Q: The target here is an acyl dehydratase from Halobacteria, possibly one domain of a longer protein. The binder is a 73-residue minibinder. Both sequences are below.
Target sequence: MPPQEGDTHVVERSFSPETVRQFADLSGDDQPRHTEPDPDGRLLVHGLLTATLPTEVGGELGVLGRTFEFEFHRPVYTGQTVRCACVVEAVEETDDRYDLTVGVTCTRDGDVVMTGSVTGIVEG
Starting binder: MNWKLRMTIFPLTSENPDEGFIDFDLFQDPKARAAVNRLIAAAFDDDGDDVEAEKEVNLDGRDFLIVVEIERD

Modelled complex:
Amino acid sequence: MPPQEGDTHVVERSFSPETVRQFADLSGDDQPRHTEPDPDGRLLVHGLLTATLPTEVGGELGVLGRTFEFEFHRPVYTGQTVRCACVVEAVEETDDRYDLTVGVTCTRDGDVVMTGSVTGIVEG
Amino acid sequence: MNWKLRMTIFPLTSENPDEGFIDFDLFQDPKARAAVNRLIAAAFDDDGDDVEAEKEVNLDGRDFLIVVEIERD
């Protein structure tokens, strides 16, 4: 089914301390904020871990991406559920593909933590 | 604190650069994710207004240039 402006997909995810520590080790971005629990036992989640929510949606839709813009507004901590809404904002059909712009909004407890825009294609 | 990441992906192993689109599964490749995050972390610790950095990464056996731009409020 061809993509249409207004198509909306939602995913929700939380990140465990183990996931955050593993990414800190892998990436080398292991400042204490990501590796040492705060008084509530939480670690700060890396922005690129939050970005896996919209990329999961893109993978499910078969979108091939090129330009990824993310704006990070508020911190996300382990155990918090992030809700990511992806909306197809523009579609242009060319020869045998669709050029897309997808808008991304991620919230935690109703507060916006990340917004984004991804440009890419769907082959037709 | 608000900050913005812009990331653009260019092929280095294709003779047709318009073929630089990549699966949204980019973040499933831990080498690519780690390389991008290192650029972000280094740029974020720099006290400059805007930072632009680039890194060649191998994704699924193909070489890409990933360009990141960081803006902070």
Where on the target does the binder sit?

A: On a mostly greasy surface with a few charges at its edges. The binder's first strand pairs, backbone to backbone, with the target strand running from Arg66 to Phe72. A loop then places binder Phe21 and Ile22 by the target's Leu64, Gly65 and Arg66. The first helix lies near the target's Thr55 and Gly58, and the second covers the target's Phe23, Leu26, Ser27 and Leu48. All of this, including every effect discussed below, is a structural model's likely but unverified prediction, not a measurement.

Q: Start with a double mutant: tyrosine in place of Lys4 and isoleucine in place of Arg38. Lys4, on the first strand, brushes the target's Glu69, Phe70 and Glu71; Arg38, on the second helix, grazes the target's Ser27. Assume both mutations are introduced. Is binding to the target predicted to drop?

A: No, it's predicted to stay about level, so the working design is unchanged. Tyr4 gains a hydrogen bond to the target's Glu69 and lies against it, while Ile38 still only grazes Ser27. Both positions probably sit too near the rim to matter much.

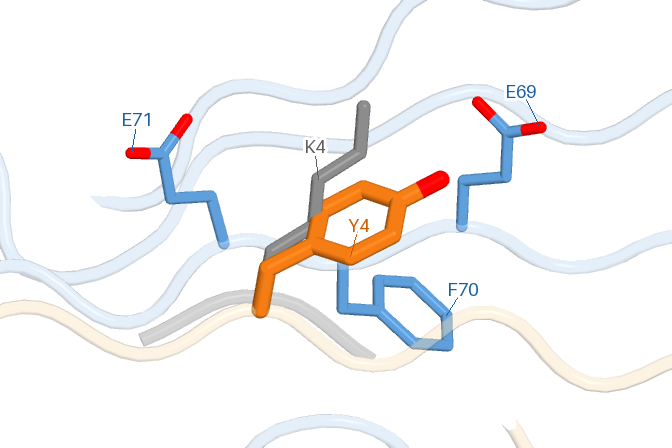
Tyrosine in place of binder Lys4, with the old side chain gray, the new one orange, and the target's Glu69, Phe70 and Glu71 blue. Only one of the repeated predictions is pictured each time, with dashes for its possible hydrogen bonds; only those that persist from model to model count as bonds in the text.

Q: Next, leucine in place of Phe24 and proline in place of Ile40. Phe24, on the first helix, packs against the target's Thr55, Gly58, Val63, Gly65, Phe68 and Val118; Ile40, on the second, rests on the target's Leu48. Is this pair a neutral change as far as binding goes?

A: No, it's predicted to be detrimental, and the working design stays. Leu24 loses the contacts with Thr55 and Val118, though its backbone now bonds with that of Val63. Pro40 still reaches Leu48, but binder Val36 no longer does. Proline fits poorly inside a helix, which may contribute; the two mutations can't be separated.

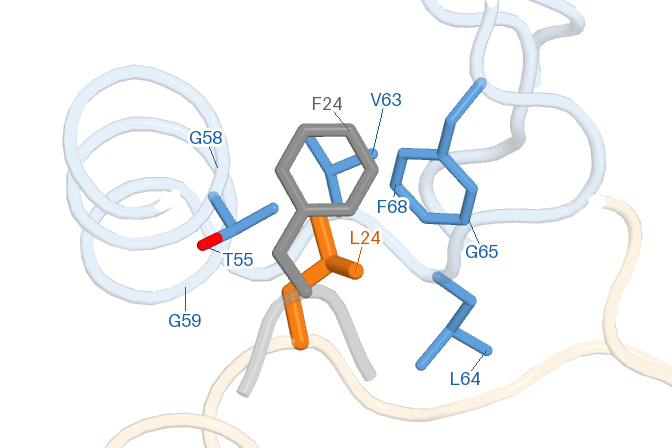
Leucine in place of binder Phe24, near the target's Thr55, Gly58, Val63 and Phe68.

Q: Now a triple mutant: asparagine in place of Lys4, histidine in place of Phe21 and serine in place of Asp45. Phe21 is the loop residue that covers the target's Leu64, Gly65, Arg66, Arg97, Gly120 and Ile121. Lys4 and Asp45 make only glancing contacts, Asp45 with the target's Gln31. Is this variant an improvement over the working design for binding the target?

A: No, it's a predicted step backward. His21 keeps only Leu64, Asn4 still just brushes the target, and Ser45 touches nothing steadily. The likeliest reason is the lost packing at position 21, where histidine is smaller and more polar than phenylalanine.

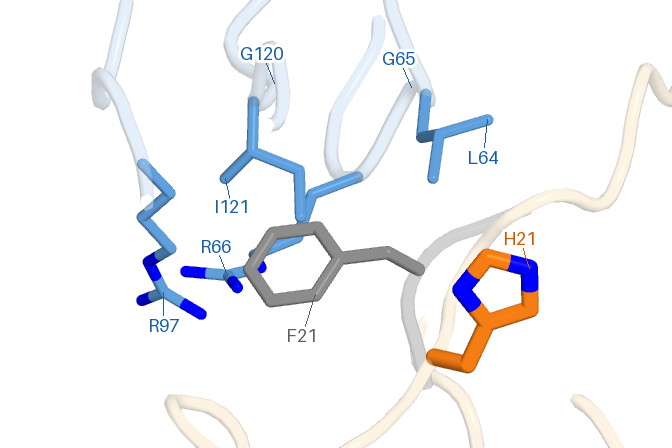
Histidine in place of binder Phe21, near the target's Leu64, Arg66, Arg97 and Ile121.

Q: Take glycine in place of Asn2, methionine in place of Phe10 and valine in place of Ile22. Asn2 hydrogen-bonds to the target's His73, Phe10 grazes the target's Arg66, and Ile22 shares a backbone hydrogen bond with the target's Gly65. Is this combination deleterious to binding of the target?

A: No; it is predicted to be roughly neutral, and the working design stands. The His73 bond goes and Met10 has no steady contact, but Val22 keeps the backbone bond to Gly65. Valine is also greasy and only slightly smaller than isoleucine, which may be why the loop tolerates it.

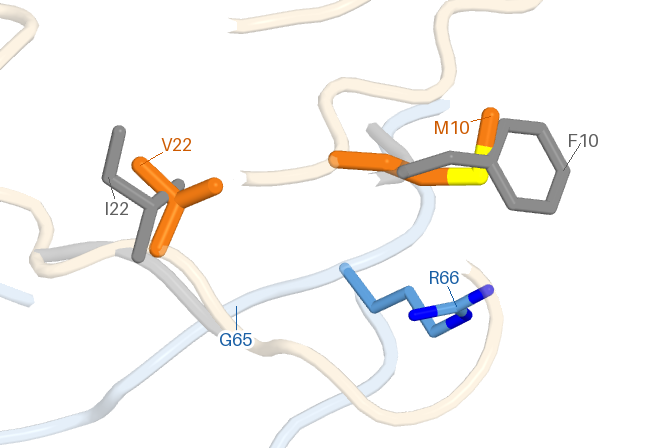
Valine in place of binder Ile22 and methionine in place of binder Phe10, near the target's Gly65 and Arg66.

Q: Isoleucine in place of Phe10, methionine in place of Phe27 and alanine in place of Arg38 come together. Phe27, on the first helix, packs on the target's Thr55; the other two barely reach the target. Comment on whether this mutant favours or disfavours binding.

A: It does neither, by prediction: it ranks about even with the working design, which is kept. Met27 still packs on Thr55, Ala38 still grazes Ser27, and Ile10 makes no steady contact. Methionine is also large and greasy, so it plausibly fills much the same role as phenylalanine.

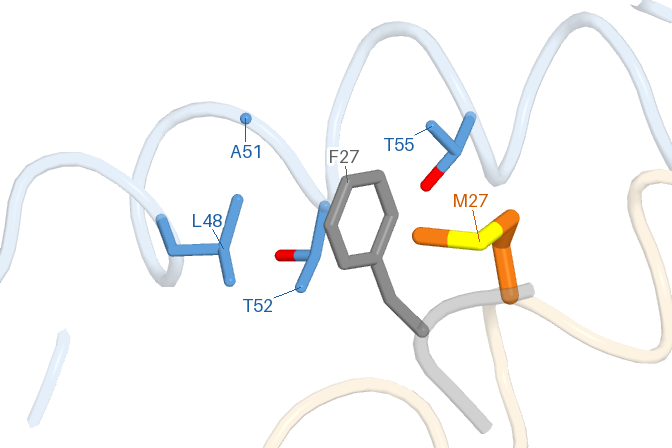
Methionine in place of binder Phe27, near the target's Leu48, Ala51, Thr52 and Thr55.

Q: Asparagine in place of Arg6, threonine in place of Phe24 and phenylalanine in place of Arg33. Arg6 forms a salt bridge with the target's Glu69, Phe24 has the broad packing already described, and Arg33 packs on the target's Phe23. Say what this triple mutant does to the interaction with the target.

A: It is predicted to tighten it, and all three mutations carry forward into the working design. Asn6 gives up the salt bridge. Thr24 hydrogen-bonds through its side chain to the backbone of Gly58, Gly59 and Val63, and still packs on Gly58, Val63 and Phe68. Phe33 covers Phe23, Leu48, Ala51, Thr52 and Thr55. A greasy ring suits that patch better than a charge would, but the gain belongs to the set, not to any one mutation.

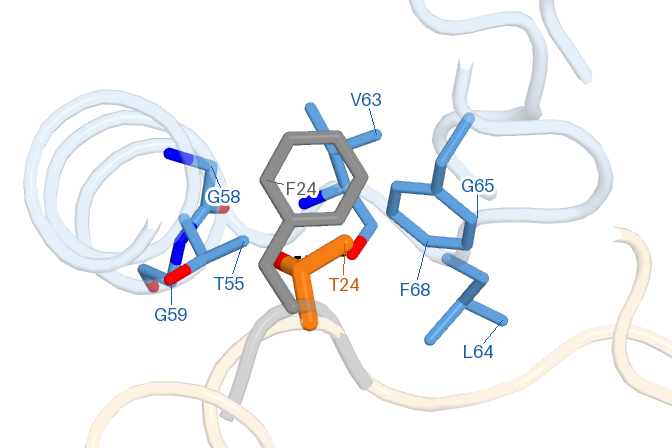
Threonine in place of binder Phe24, near the target's Gly58, Gly59, Val63 and Phe68.

Q: On that new background, consider proline in place of Ile22 and leucine in place of Phe27. Ile22 now packs on the target's Gly65 and Phe68 besides its backbone bond to Gly65; Phe27 packs on Thr55. Assume both are introduced. Is binding to the target predicted to drop?

A: Yes, it's predicted to drop, so the working design stays. Leu27 keeps Thr55 and adds Leu48, but Pro22 only brushes Leu64 and loses the bond to Gly65. Proline has no backbone N-H to offer, a plausible cause, although the mutations arrive together.

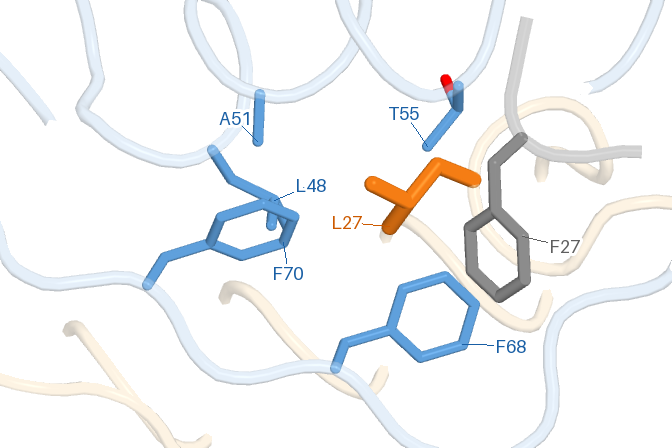
Leucine in place of binder Phe27, near the target's Leu48, Ala51, Thr55 and Phe68.

Q: Serine in place of Asp18, lysine in place of Phe27 and leucine in place of Ile40. Asp18, in the loop, makes a backbone hydrogen bond to the target's Arg66; Phe27 packs on Thr55; Ile40 just touches Leu48. Is this a neutral change as far as binding goes?

A: No, it's predicted to be detrimental, and the working design holds. Ser18 has no steady contact, while Leu40 packs on Leu48. Lys27 gains a salt bridge with the target's Glu56 but also sits near the target's like-charged Arg13. Replacing a greasy ring with a charge may cost more than the salt bridge returns, though the loss at Asp18 could share the blame.

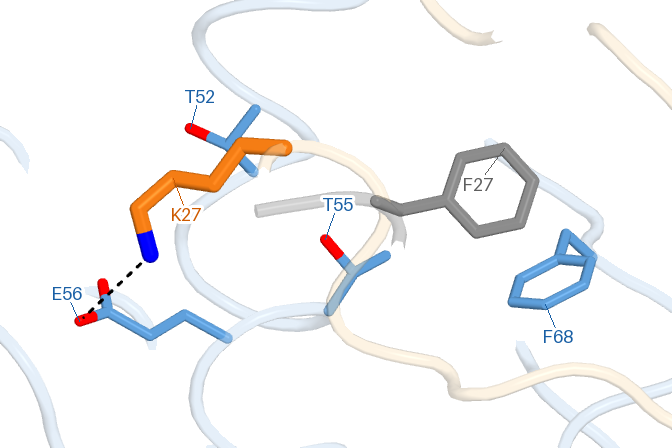
Lysine in place of binder Phe27, near the target's Thr52, Thr55, Glu56 and Phe68.

Q: Arginine in place of Asn6 and aspartate in place of Ile9, both on the first strand. Asn6 only brushes the target's Phe68 and Glu69; Ile9 bonds backbone to backbone with Arg66 and packs on Phe68. Is this variant an improvement over the working design for binding the target?

A: No, it's a large predicted step backward, and neither mutation is kept. Arg6 restores the salt bridge with Glu69, yet Asp9 loses both the backbone bond and the packing on Phe68. A charged side chain is a poor swap for a greasy one beside a phenylalanine, which likely outweighs the regained salt bridge.

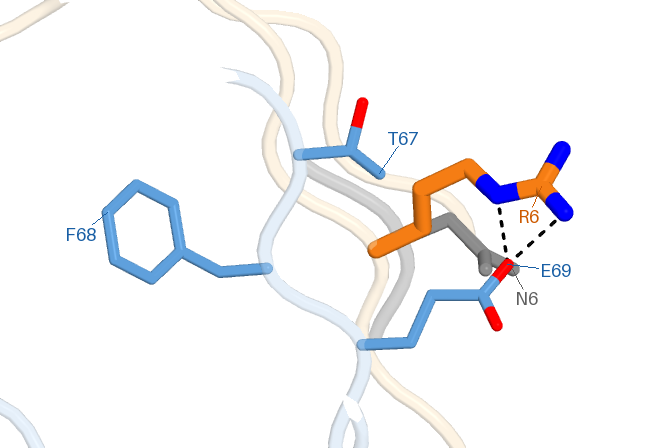
Arginine in place of binder Asn6, near the target's Thr67, Phe68 and Glu69.

Q: Arginine in place of Asn6 again, now with threonine in place of Ile22 and alanine in place of Asp23. Ile22 has its bond to Gly65 and its packing on Gly65 and Phe68; Asp23 packs on Leu64. Is this trio deleterious to binding of the target?

A: Yes, it's predicted to be deleterious, and the working design remains. Arg6 forms its salt bridge with Glu69 once more and Ala23 packs on Phe68, but Thr22 has no steady contact at all. Threonine is smaller and more polar than isoleucine, so the lost anchor at position 22 is a reasonable suspect.

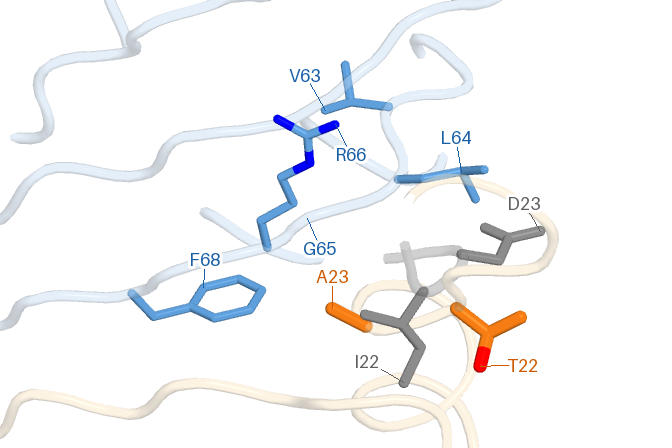
Threonine in place of binder Ile22 and alanine in place of binder Asp23, near the target's Leu64, Gly65 and Phe68.

Q: Valine in place of Ile22 and aspartate in place of Phe27. The old contacts are the same as before: Ile22 on Gly65 and Phe68, Phe27 on Thr55. Comment on whether this mutant favours or disfavours binding to the target.

A: It disfavours binding, by prediction, and is not carried forward. Val22 keeps the backbone bond to Gly65 but not the packing. Asp27 packs on Thr52 and sits near Glu56, which carries the same charge. Since valine at 22 is tolerated in an earlier mutant, Asp27 looks the likelier culprit, though the background has changed since.

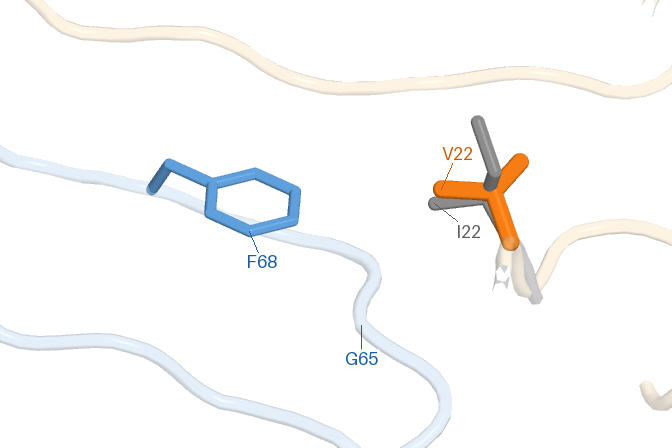
Valine in place of binder Ile22, near the target's Gly65 and Phe68.

Q: Tyrosine in place of Asp25, tyrosine in place of Phe33 and aspartate in place of Val36. Asp25 packs on the target's Gly59, Phe33 covers the patch from Phe23 to Thr55, and Val36 packs on Leu48. Say what this does to the interaction with the target.

A: It is predicted to loosen it severely, and the working design stays. The model finds no binding arrangement it trusts for this mutant, so there are no new contacts to interpret. A charge at position 36, facing a leucine, is one plausible problem, but the three mutations can't be told apart.

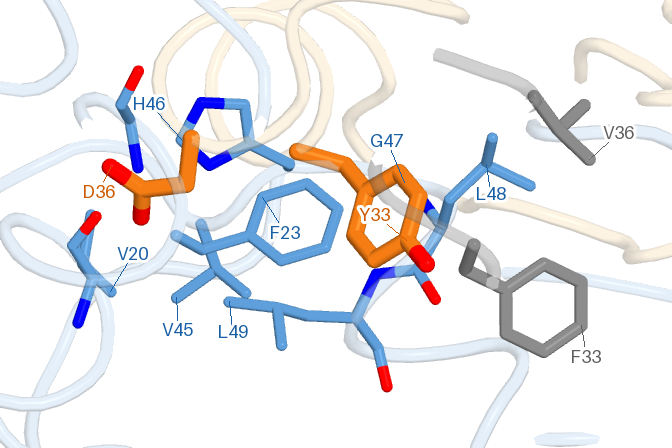
Tyrosine in place of binder Phe33 and aspartate in place of binder Val36, laid onto the earlier design's pose near the target's Phe23, His46 and Leu48.

Q: Serine in place of Ile22 and valine in place of Ala34. Ala34, on the second helix, packs on the target's Phe23, Leu26 and Ser27. Assume both are introduced. Is binding to the target predicted to drop?

A: Yes, and by a wide margin, so both are dropped. Ser22 only grazes Leu64 and loses the bond to Gly65. Val34 keeps Leu26 and Ser27 but not Phe23. Serine is small and polar where isoleucine is greasy, which may explain part of the fall; valine's extra bulk could add to it.

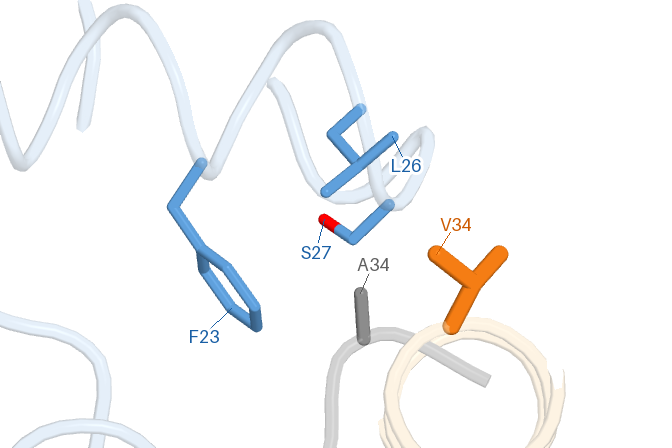
Valine in place of binder Ala34, near the target's Phe23, Leu26 and Ser27.

Q: Histidine in place of Ala34, methionine in place of Arg38 and tyrosine in place of Phe44. Arg38 now hydrogen-bonds through its side chain to the backbone of the target's Leu26, and Phe44 makes a backbone hydrogen bond to the target's Arg33. Is this a neutral change as far as binding goes?

A: No, it's predicted to be strongly detrimental, and the working design is unchanged. His34 hydrogen-bonds to the backbone of Leu26 and Ser27 but loses its packing on Phe23 and Leu26. Met38 packs on Gly28 instead, and Tyr44 has no steady contact. Histidine is much bulkier than alanine, so crowding is a fair guess, not an isolated cause.

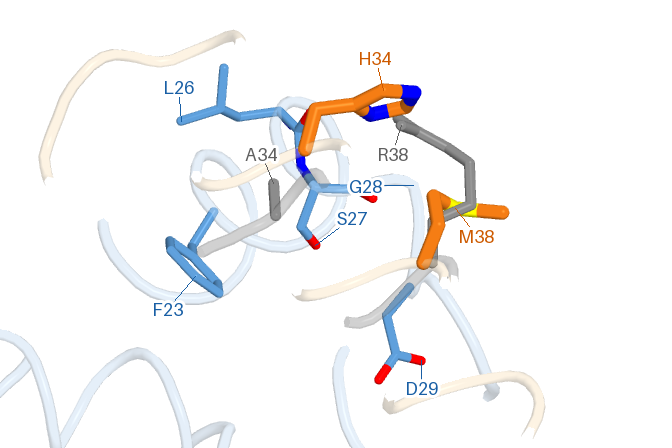
Histidine in place of binder Ala34 and methionine in place of binder Arg38, near the target's Phe23, Leu26, Ser27 and Gly28.

Q: Alanine in place of Pro17 and alanine in place of Ile22. Pro17, in the loop, makes a backbone hydrogen bond to Arg66; Ile22 has its usual bond and packing. Is this variant an improvement over the working design for binding the target?

A: No, it's a predicted step backward, and the working design stays. Ala22 keeps the backbone bond to Gly65 but loses the packing on Gly65 and Phe68, and Ala17 has no steady contact. Alanine's small side chain probably leaves too little greasy surface at 22, though the change at 17 may matter too.

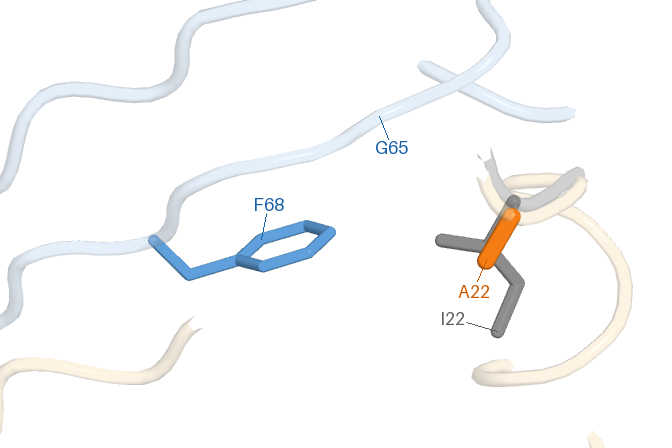
Alanine in place of binder Ile22, near the target's Gly65 and Phe68.

Q: Arginine in place of Gln28 and leucine in place of Phe33. Gln28, on the first helix, packs on the target's Glu56; Phe33 covers Phe23, Leu48, Ala51, Thr52 and Thr55. Is this pair deleterious to binding of the target?

A: No, it is predicted to be about neutral, so the working design is kept as it is. Arg28 makes no steady contact. Leu33 still packs on Phe23, Leu48 and Thr52, and being greasy and fairly large, it plausibly does most of phenylalanine's job.

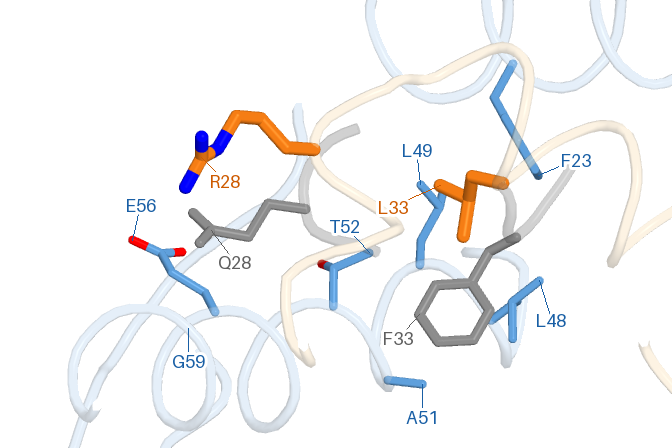
Leucine in place of binder Phe33 and arginine in place of binder Gln28, near the target's Phe23, Leu48, Thr52 and Glu56.

Q: Lysine in place of Asn6 and tyrosine in place of Phe21. Asn6 brushes Phe68 and Glu69, while Phe21 packs on Leu64, Gly65, Arg66, Arg97, Gly120 and Ile121. Comment on whether this mutant favours or disfavours binding to the target.

A: It favours binding, by prediction, and both mutations enter the working design. Lys6 packs on Thr67 and Glu69. Tyr21 keeps all of the old packing except Arg97 and adds a hydrogen bond to Arg66. Tyrosine retains the aromatic ring while adding a polar group, which suits a site that is part greasy and part charged. How much each mutation contributes is unknown.

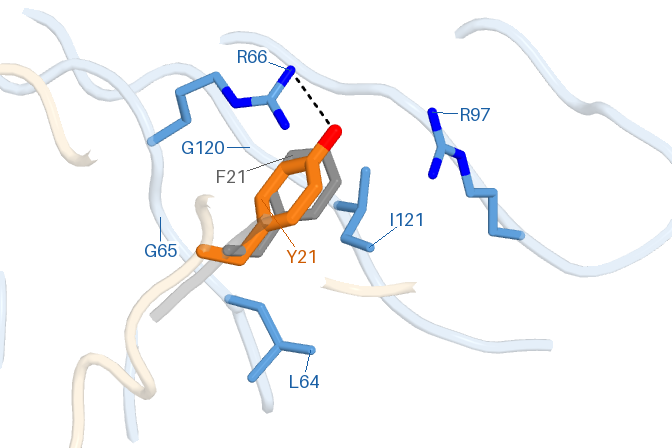
Tyrosine in place of binder Phe21, near the target's Leu64, Arg66, Arg97, Gly120 and Ile121.

Q: Which design ends up as the overall best, and how does it compare with the start?

A: This last one. It is predicted to bind far better than the starting design, from which it differs by Lys6, Tyr21, Thr24 and Phe33.
Final binder: MNWKLKMTIFPLTSENPDEGYIDTDLFQDPKAFAAVNRLIAAAFDDDGDDVEAEKEVNLDGRDFLIVVEIERD

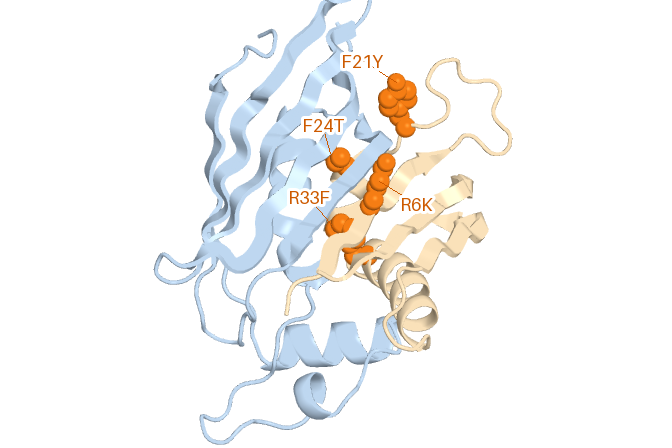
The whole final complex, with the target pale blue, the binder pale orange, and the side chains that differ from the start shown as orange spheres.

Q: What, then, does this target want from a binder?

A: The predictions favor a first strand that keeps its backbone pairing with the target's Arg66 to Phe72, with a greasy residue at position 9; aspartate there accompanies a large loss. Position 6 is more flexible. Lysine is in the best design, but asparagine also appears in an improved one, and arginine's salt bridge with Glu69 doesn't rescue either mutant that regains it.

In the loop, position 21 favors a large aromatic, with tyrosine in the best design and histidine in a weaker one. Position 22 favors isoleucine, which both bonds to Gly65 and packs on Phe68. Valine is tolerated once, while proline, threonine, serine and alanine all appear in weaker mutants, always beside other mutations.

On the first helix, threonine at 24 can hydrogen-bond to the target's backbone around Gly58 to Val63. Position 27 favors a large greasy side chain: phenylalanine or methionine holds up, while lysine and aspartate come with losses. Leucine does too, but alongside proline at 22, so it remains unjudged.

On the second helix, position 33 wants phenylalanine or leucine over the patch from Phe23 to Thr55. Position 34 seems to want something as small as alanine, and position 36 something greasy against Leu48, though the evidence for both comes from combined mutations. Above all, avoid putting charged or small polar side chains where the binder meets the target's greasy centre, and don't count on a salt bridge at the edge to make up for it.